# Recognition of a Methylobacterium DUF2135 protein by a nanobody

The target, a DUF2135 domain-containing protein from Methylobacterium: MRTLAAVCLIALLCAGPATAEDFWSGSKSSLKAAAAAGTQALGEYEAAERAASEAWERLPFAARRAMFVSRKAALYGDYERRPSNVFAPGEPLMSYVEPVGFGYRKAGDTYTFEGTIDFAIKKRSGEVLGEQKAFQSYSLSTHARAREFFLNLTLSLSGAPPGDYVLVFTLNDTVRRASAEVEQPFTIQGEAAQTP

The starting nanobody: EVQLVESGGGLVQAGGSLRLSCAASGFTFDLDLMGWYRQAPGKQRVVVASINRFFPPYYSNSVKGRFTISRDNAKNTVYLQMNSLKPEDTAVYYCAKRNLLDVDTDGKDNIYWGQGTQVTVSS

The two are predicted to dock like this:
Amino acid sequence: MRTLAAVCLIALLCAGPATAEDFWSGSKSSLKAAAAAGTQALGEYEAAERAASEAWERLPFAARRAMFVSRKAALYGDYERRPSNVFAPGEPLMSYVEPVGFGYRKAGDTYTFEGTIDFAIKKRSGEVLGEQKAFQSYSLSTHARAREFFLNLTLSLSGAPPGDYVLVFTLNDTVRRASAEVEQPFTIQGEAAQTP
Amino acid sequence: EVQLVESGGGLVQAGGSLRLSCAASGFTFDLDLMGWYRQAPGKQRVVVASINRFFPPYYSNSVKGRFTISRDNAKNTVYLQMNSLKPEDTAVYYCAKRNLLDVDTDGKDNIYWGQGTQVTVSS
């Protein structure tokens, strides 16, 4: 039994150079076929991307996703939705927002999208506590019509009394001259009560 | 660009007072959250007090009634008046600045720290 297994194993391990040359010959033919299949698949993908770009041009400028998050996102789609909109005093309010349908300004082979952000903080009753237009701006220039764009917004309201509030921010696309408003109600709860 | 320089720390007897100052430059006092933090040896840095233009100052429970945060916009300076000091107030005190509403695209915090000033309260 060991002799037969050893002979079979030795025969497999001692495959000659002709087998190696046949392998490389077959590998070149397989690589050419794989390259041709890859070229066709790339062409199909690029056609779908063009269709997506045409659909993008028909979108209104909007915030597709806007949510409170448990941590800042490090990159597009890297969000962790917060399970509630009730915050402890001094706890930062973190939001993740995905603007969509924004326009591009082309200069040579570079595409730029840009905008400004307004904010307001209100009581739930509607009383405006503070507001500012164009408190921040953004601009991104690349050789592509980049669509994967997000914003982290962090509101630090240390000193805010317990109560019900609304964070309102407006994204202004300065290329298309269009705006999208997002309202995020939240509650600042009192410090933990020592009640049974 | 943004610079925060603390001063006014030192050694003081329990029950005494100190006034910390934070000279700020490289930004306009408007939509900022200015604060004082402290770090005792072997502990995490924690907020002591903070001030913004929209709400009354915030104080941690351990300092409420003893410490007062204020700012002088003409001098771009934030102060922390510390009265009735206790040995447990011993720490390095840091001035900090962030935007009240901050926007980023990379997940990094946009908080600026001073170098810190030592406060030591002897019993």
């Amino acid at each position: 039994m060991r002799t037969l297994a050893a002979v079979c194993l030795i025969a497999l391990l001692c495959a000659g150079p002709a087998t190696a040359e046949d392998f490389w010959s077959g590998s070149k033919s397989s690589l050419k076929a794989a390259a041709a299949a890859g070229t066709q698949a790339l062409g199909e993908y690029e056609a779908a991307e063009r269709a997506a770009s045409e659909a993008w041009e028909r979108l209104p400028f909007a915030a597709r996703r806007a949510m409170f998050v448990s941590r800042k996102a490090a990159l597009y789609g890297d969000y962790e939705r917060r399970p509630s909109n009730v915050f402890a005093p001094g706890e930062p309010l973190m939001s993740y927002v995905e603007p969509v349908g924004f326009g591009y300004r082309k200069a040579g082979d570079t595409y730029t999208f840009e905008g400004t952000i307004d904010f307001a903080i209100k009581k739930r009753s509607g009383e405006v506590l503070g507001e500012q237009k164009a408190f921040q701006s953004y601009s991104l220039s690349t050789h592509a019509r980049a669509r994967e764009f997000f914003l982290n917004l962090t509101l630090s309201l240390s000193g805010a009394p317990p109560g019900d509030y609304v964070l309102v921010f407006t994204l202004n696309d300065t290329v298309r001259r269009a705006s999208a408003e997002v309202e995020q109600p939240f509650t600042i709860q009192g410090e933990a009560a020592q009640t049974p | 660009e943004v610079q925060l320089v603390e001063s006014g720390g030192g050694l003081v007897q329990a029950g005494g007072s100190l006034r910390l100052s934070c000279a700020a430059s490289g930004f306009t006092f408007d939509l900022d959250l200015m604060g004082w933090y402290r770090q005792a040896p072997g502990k995490q840095r924690v907020v002591v007090a903070s001030i913004n233009r929209f709400f009354p100052p915030y104080y941690s429970n351990s300092v409420k009634g003893r410490f007062t945060i204020s700012r002088d916009n003409a001098k771009n300076t934030v102060y922390l008046q510390m009265n009735s000091l206790k040995p447990e107030d011993t720490a390095v005190y840091y001035c900090a600045k962030r935007n009240l509403l901050d926007v980023d695209t990379d997940g990094k915090d946009n908080i600026y720290w001073g170098q810190g000033t030592q406060v030591t309260v002897s019993s």

Residues are numbered sequentially along each chain, not by an antibody scheme.

The nanobody's CDR3 pairs, backbone to backbone, with target Asn152, Thr154 and Ser156. Its side chains meet a hydrophobic surface around target Phe119 and the positive charge of target Lys72. CDR2 lies by the target loop containing Ser158 and Gly159, and CDR1 reaches target Gln132.

All structures and binding effects here are computed, not measured. Each trial edits the template, the best nanobody so far, which changes only where stated.

## The hydrophobic surface and the paired strand

In trial 1, tyrosine in place of Phe54 leaves computed binding about the same. This CDR2 phenylalanine rests against target Phe119 and Gly130, whereas tyrosine keeps only the Gly130 contact. The added hydroxyl seems tolerated but finds no hydrogen-bonding partner on the target.

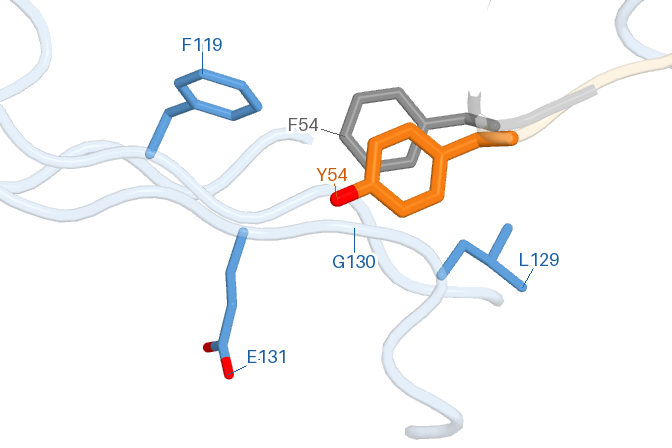
Tyrosine (orange) in place of Phe54 (gray), with target Phe119 and Gly130 in blue. The close-ups each come from a single predicted structure, whose polar contacts are dashed; a bond that most other predictions lack is treated as absent in the text.

Trial 2, glycine in place of Asp102, is predicted to diminish binding sharply. The aspartate's backbone hydrogen-bonds to that of target Thr154, midway along the CDR3 pairing. The variant cannot be placed reliably on the target, perhaps because glycine makes this stretch too flexible.

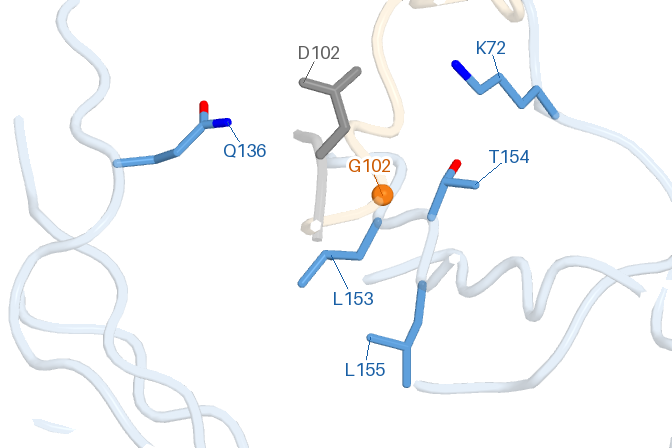
Glycine in place of Asp102, overlaid on the template's pose near target Thr154.

With isoleucine in place of Leu100, in trial 3, computed binding goes up. Both residues form a backbone hydrogen bond with target Ser156, but isoleucine also nestles against target Phe119 and Leu157. Its β-branched shape suits an extended strand, and the new packing apparently outweighs contacts lost by binder Leu31 and Val103. This design becomes the template.

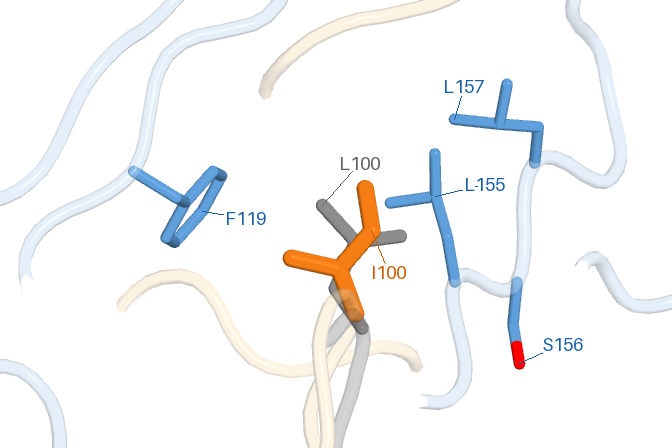
Isoleucine in place of Leu100, with target Phe119, Ser156 and Leu157.

Trial 4, tyrosine in place of Val103, is expected to reduce affinity. Valine sits among target Ile117, Phe135, Gln136 and Leu151. Tyrosine trades target Phe135 for Ser137 and Tyr138, hydrogen-bonding to the serine's backbone. However, binder Ile100, Leu101 and Thr105 all lose packing, which suggests that the large ring displaces the rest of CDR3.

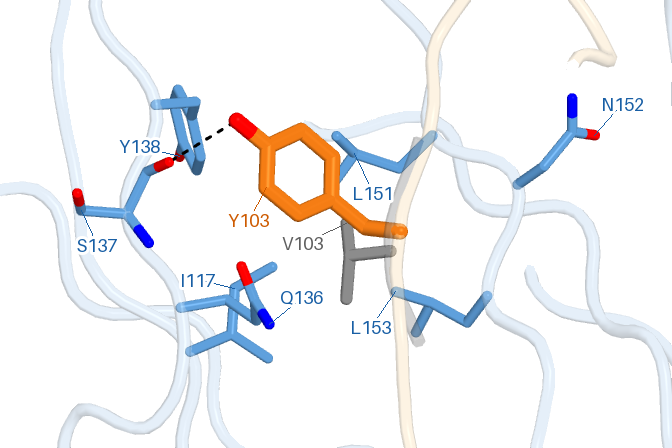
Tyrosine in place of Val103, with target Ile117, Ser137 and Tyr138.

In trial 5, alanine in place of Asn99 is predicted to boost binding, and the edit joins the template. Either CDR3 residue only grazes target Gln136, while binder Phe55 exchanges target Pro161 for Ile121. These contacts do not clearly explain the gain.

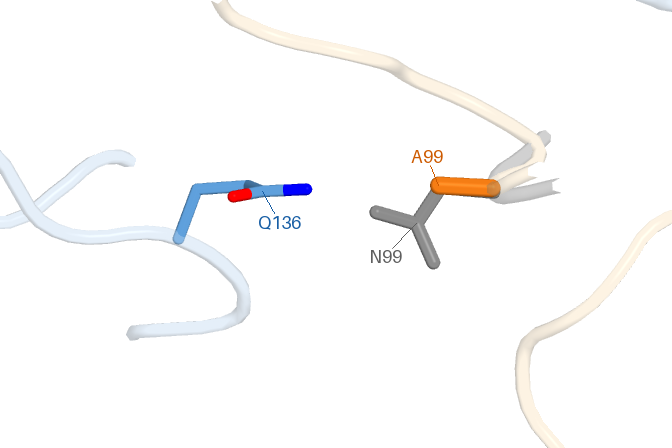
Alanine in place of Asn99, beside target Gln136.

## The target's Ser158 loop and Lys72

Trial 6 combines valine in place of Phe29, tyrosine in place of Asp32, phenylalanine in place of Tyr58 and threonine in place of Asp106. Computed binding goes up, and all four edits enter the template.

Binder positions 29 and 32, in CDR1, make no lasting target contact before or after, and position 106, in CDR3, stays peripheral. In CDR2, Tyr58 lies against target Ser158, while phenylalanine also reaches target Pro89 and Gly90, plausible partners for a nonpolar ring. Binder Leu31 and Leu33 gain contacts too, so no single edit can take the credit.

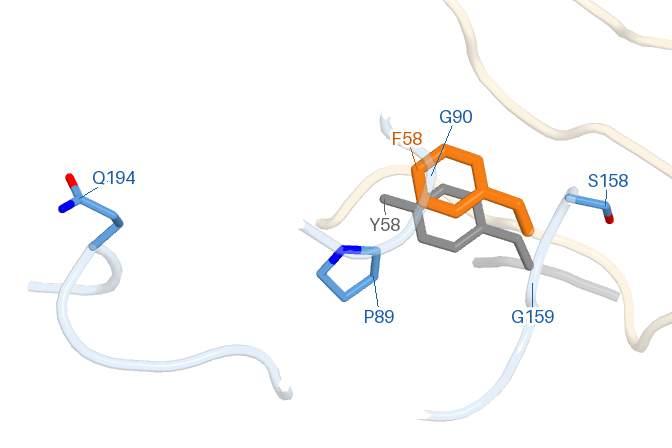
Phenylalanine in place of Tyr58, with target Pro89, Gly90 and Ser158.

Asparagine in place of Asp104, in trial 7, is expected to reduce affinity. The amide preserves this CDR3 residue's hydrogen bonds with target Asn152 but loses the salt bridge and packing with target Lys72. Because the two side chains are so similar in shape, the missing charge is the likely cause.

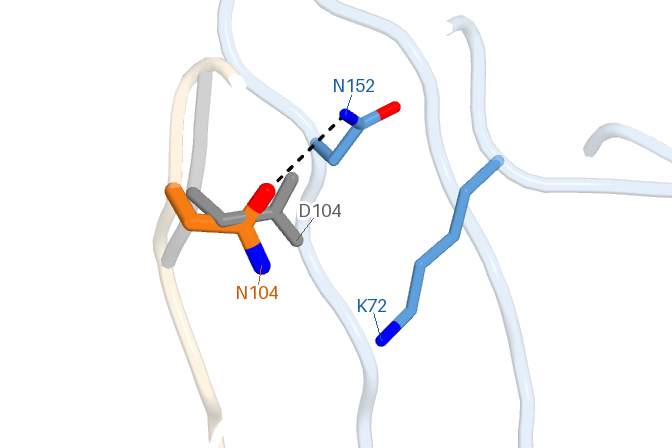
Asparagine in place of Asp104, with target Lys72 and Asn152.

Trial 8 puts serine in place of Asp109, and predicted binding hardly moves. This CDR3 aspartate also forms a salt bridge with target Lys72. Serine substitutes a hydrogen bond, and the backbone of binder Lys108 releases the same lysine. Salt bridges to one partner need not be equally valuable: charge appears to matter more at binder position 104.

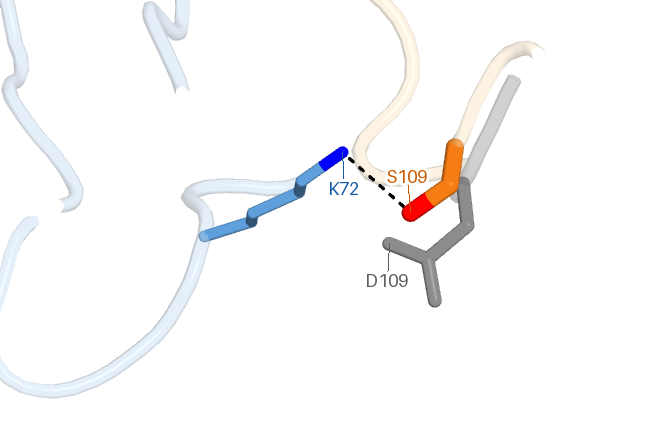
Serine in place of Asp109, beside target Lys72.

Trial 9 brings isoleucine in place of Val29, aspartate in place of Asn52, glutamate in place of Phe58 and serine in place of Asp104. Computed binding goes down steeply.

Binder position 29 remains out of steady contact. Binder Asp52 and Glu58 gain hydrogen bonds to the backbone of target Ser158 and Gly159, respectively, while binder Pro56 loses its own. Packing against target Pro89 and Gly90 disappears, and Ser104 keeps only its backbone bond to target Asn152. Trial 7 makes the lost salt bridge a suspect, although the effects cannot be separated.

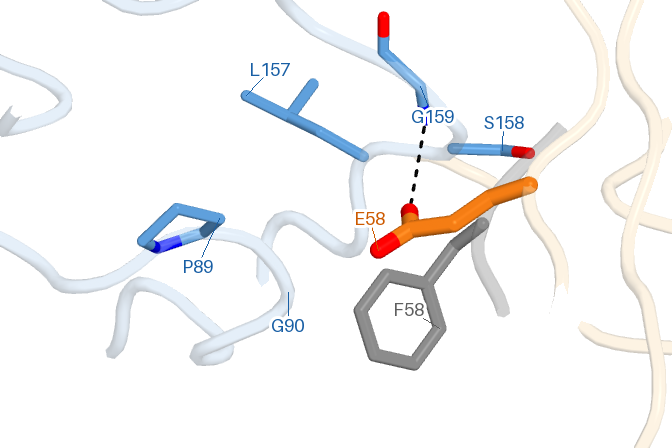
Glutamate in place of Phe58, with target Pro89, Ser158 and Gly159.

In trial 10, leucine in place of Phe58 leaves expected affinity essentially unchanged. Leucine gives up target Pro89, retains Gly90 and Ser158, and adds Gly159. An aliphatic side chain seems to serve here about as well as a ring.

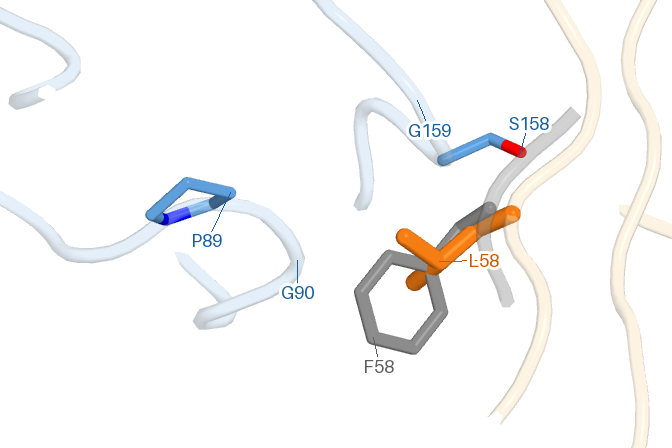
Leucine in place of Phe58, with target Gly90, Ser158 and Gly159.

Trial 11 combines glutamate in place of Pro57, glutamine in place of Phe58, asparagine in place of Val103 and histidine in place of Thr106. Together they are predicted to diminish binding greatly.

Binder positions 57 and 106 lose their faint contacts, Gln58 misses target Pro89 and Gly90, and binder Pro56 loses its backbone hydrogen bonds. Binder Asn103 bonds to the backbone of target Ser137 but leaves target Ile117 and Leu151. Polar groups may be poor substitutes for this nonpolar packing, though no edit is isolated.

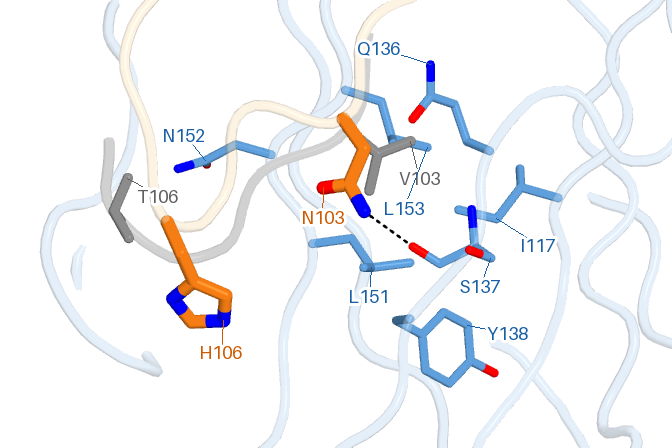
Asparagine in place of Val103 and histidine in place of Thr106, with target Ile117, Ser137 and Leu151.

## The rim near target Gln136 and Gly159

With leucine in place of Ala99, in trial 12, computed binding goes down. Leucine presses against target Gln136, which alanine only brushes, but binder Leu31 loses its hydrogen bond to target Gln132 and binder Leu33 leaves target Ser156. Since alanine also outperforms asparagine, a small residue here may let the neighbouring loops settle.

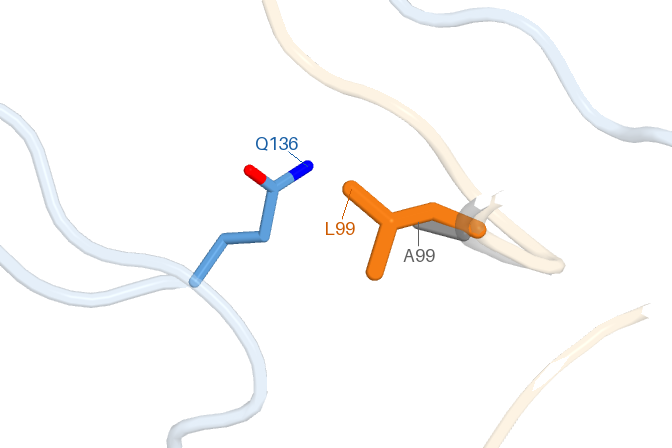
Leucine in place of Ala99, beside target Gln136.

Trial 13, methionine in place of Asn52, has no appreciable effect on predicted binding. The CDR2 asparagine skims target Ser156, Leu157 and Ser158, and methionine fits more closely against the latter two. The cost of ordering its flexible chain may offset that packing.

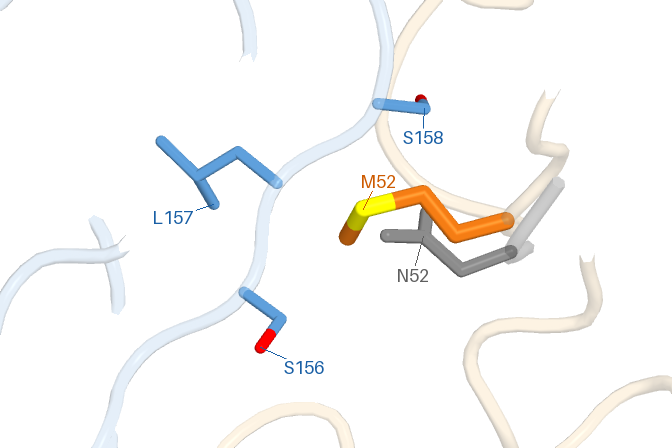
Methionine in place of Asn52, with target Ser156, Leu157 and Ser158.

In trial 14, leucine in place of Ser50 keeps computed binding about level. A glancing CDR2 contact with target Ser158 becomes a firmer one, and binder Asp102 gains a salt bridge with target Lys72. The contacts do not explain why no benefit follows.

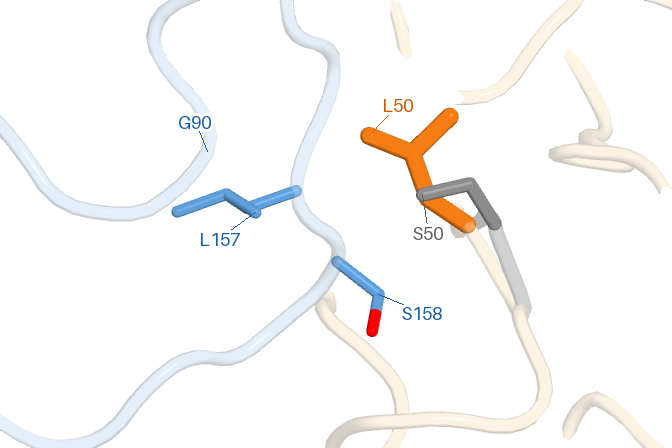
Leucine in place of Ser50, with target Gly90, Leu157 and Ser158.

Leucine in place of Pro57, in trial 15, is expected to reduce affinity severely. Proline makes only slight contact with target Gly159, and the variant yields no trustworthy bound arrangement. Proline's ring restricts the backbone, so its role may be to shape CDR2.

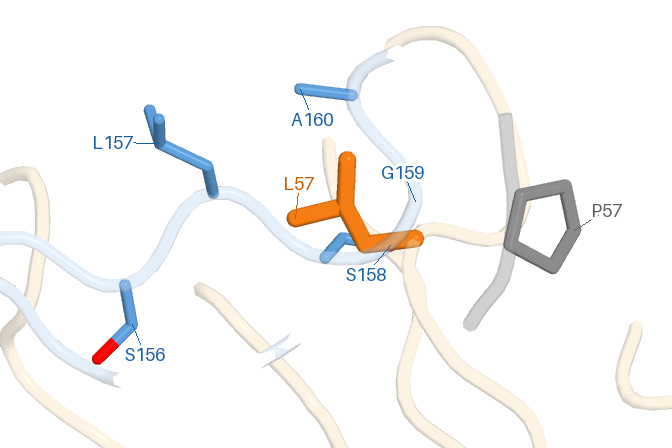
Leucine in place of Pro57, overlaid on the template's pose near target Ser158 and Gly159.

Trial 16 puts serine in place of Pro57, and computed binding goes down. The light touch on target Gly159 fades, binder Pro56 loses its backbone hydrogen bond to target Ser158, and binder Phe58 leaves target Pro89. A cost with both a small polar residue and a larger hydrophobic one points to proline's backbone geometry.

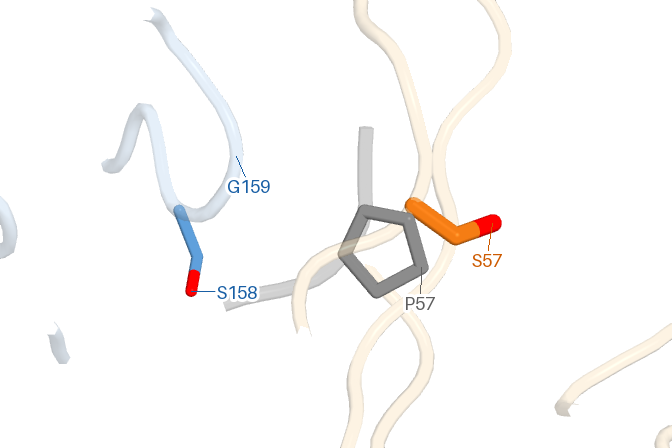
Serine in place of Pro57, with target Ser158 and Gly159.

## Polar contacts at target Gln132 and Asn152

In trial 17, valine in place of Leu31 makes little difference to expected affinity. Both CDR1 residues hydrogen-bond to target Gln132 through their backbone, which probably explains why a shorter side chain is tolerated.

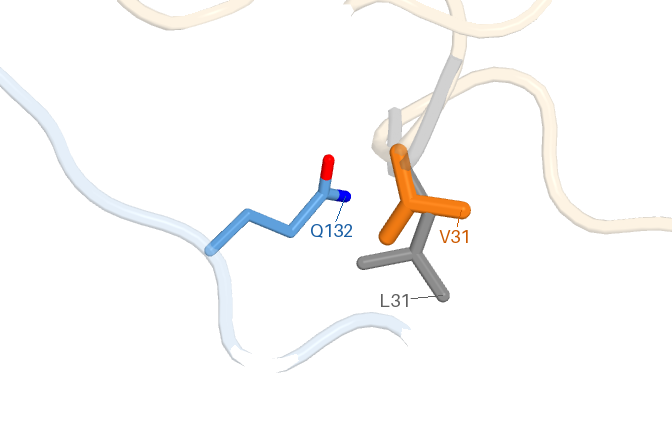
Valine in place of Leu31, beside target Gln132.

Trial 18, histidine in place of Asp104, is predicted to diminish binding markedly. Histidine touches and hydrogen-bonds to target Lys72 and keeps the backbone pairing with target Asn152, but the salt bridge and the additional hydrogen bond to Asn152 are gone. Losing both, along with the ring's bulk, may explain why it fares worse than asparagine.

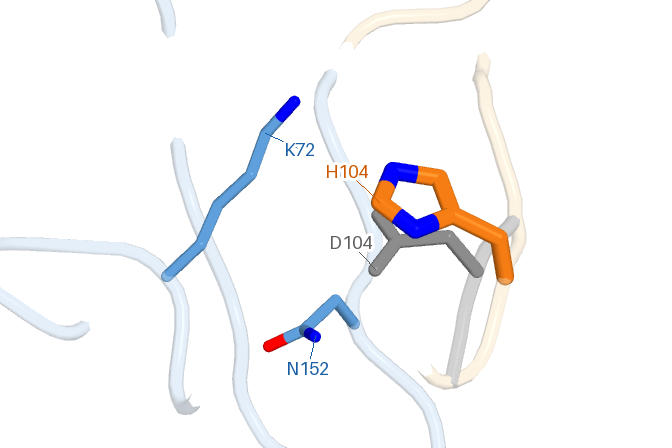
Histidine in place of Asp104, with target Lys72 and Asn152.

## The whole interface

The best design is the template from trial 6, whose predicted binding is far better than that of the starting nanobody. It carries Val29, Tyr32, Phe58, Ala99, Ile100 and Thr106.

Its sequence: EVQLVESGGGLVQAGGSLRLSCAASGFTVDLYLMGWYRQAPGKQRVVVASINRFFPPFYSNSVKGRFTISRDNAKNTVYLQMNSLKPEDTAVYYCAKRAILDVDTTGKDNIYWGQGTQVTVSS

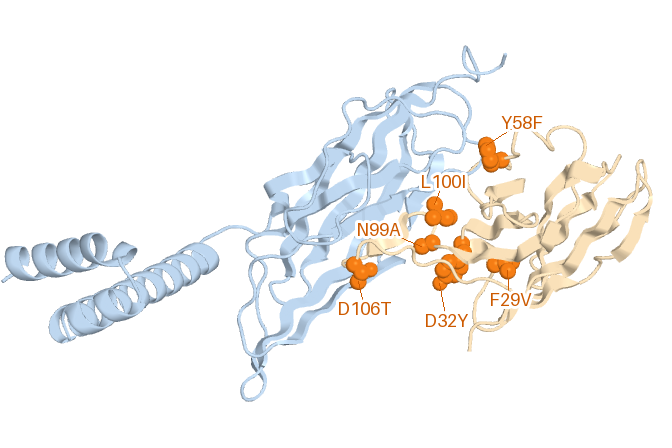
The final complex, with the target pale blue, the nanobody pale orange and the changed side chains as orange spheres.

The predictions favor a CDR3 that pairs with the target backbone from Asn152 to Ser156 and covers the adjoining hydrophobic surface with aliphatic side chains, here binder Ile100, Leu101 and Val103. They favor a small residue at binder position 99 and aspartate at 104, facing target Lys72 and Asn152. In CDR2, they support an aromatic ring at 54, proline at 57 and phenylalanine or leucine at 58. Binder Phe55 adds packing and Pro56 adds backbone hydrogen bonds, though these, like Leu101, are never edited.

Binder positions 31, 50, 52 and 109 tolerate the single edits tried. The predictions argue against glycine at 102, leucine's bulk at 99, tyrosine's at 103, replacing Pro57 and removing the charge at 104, even where the replacement makes new contacts of its own.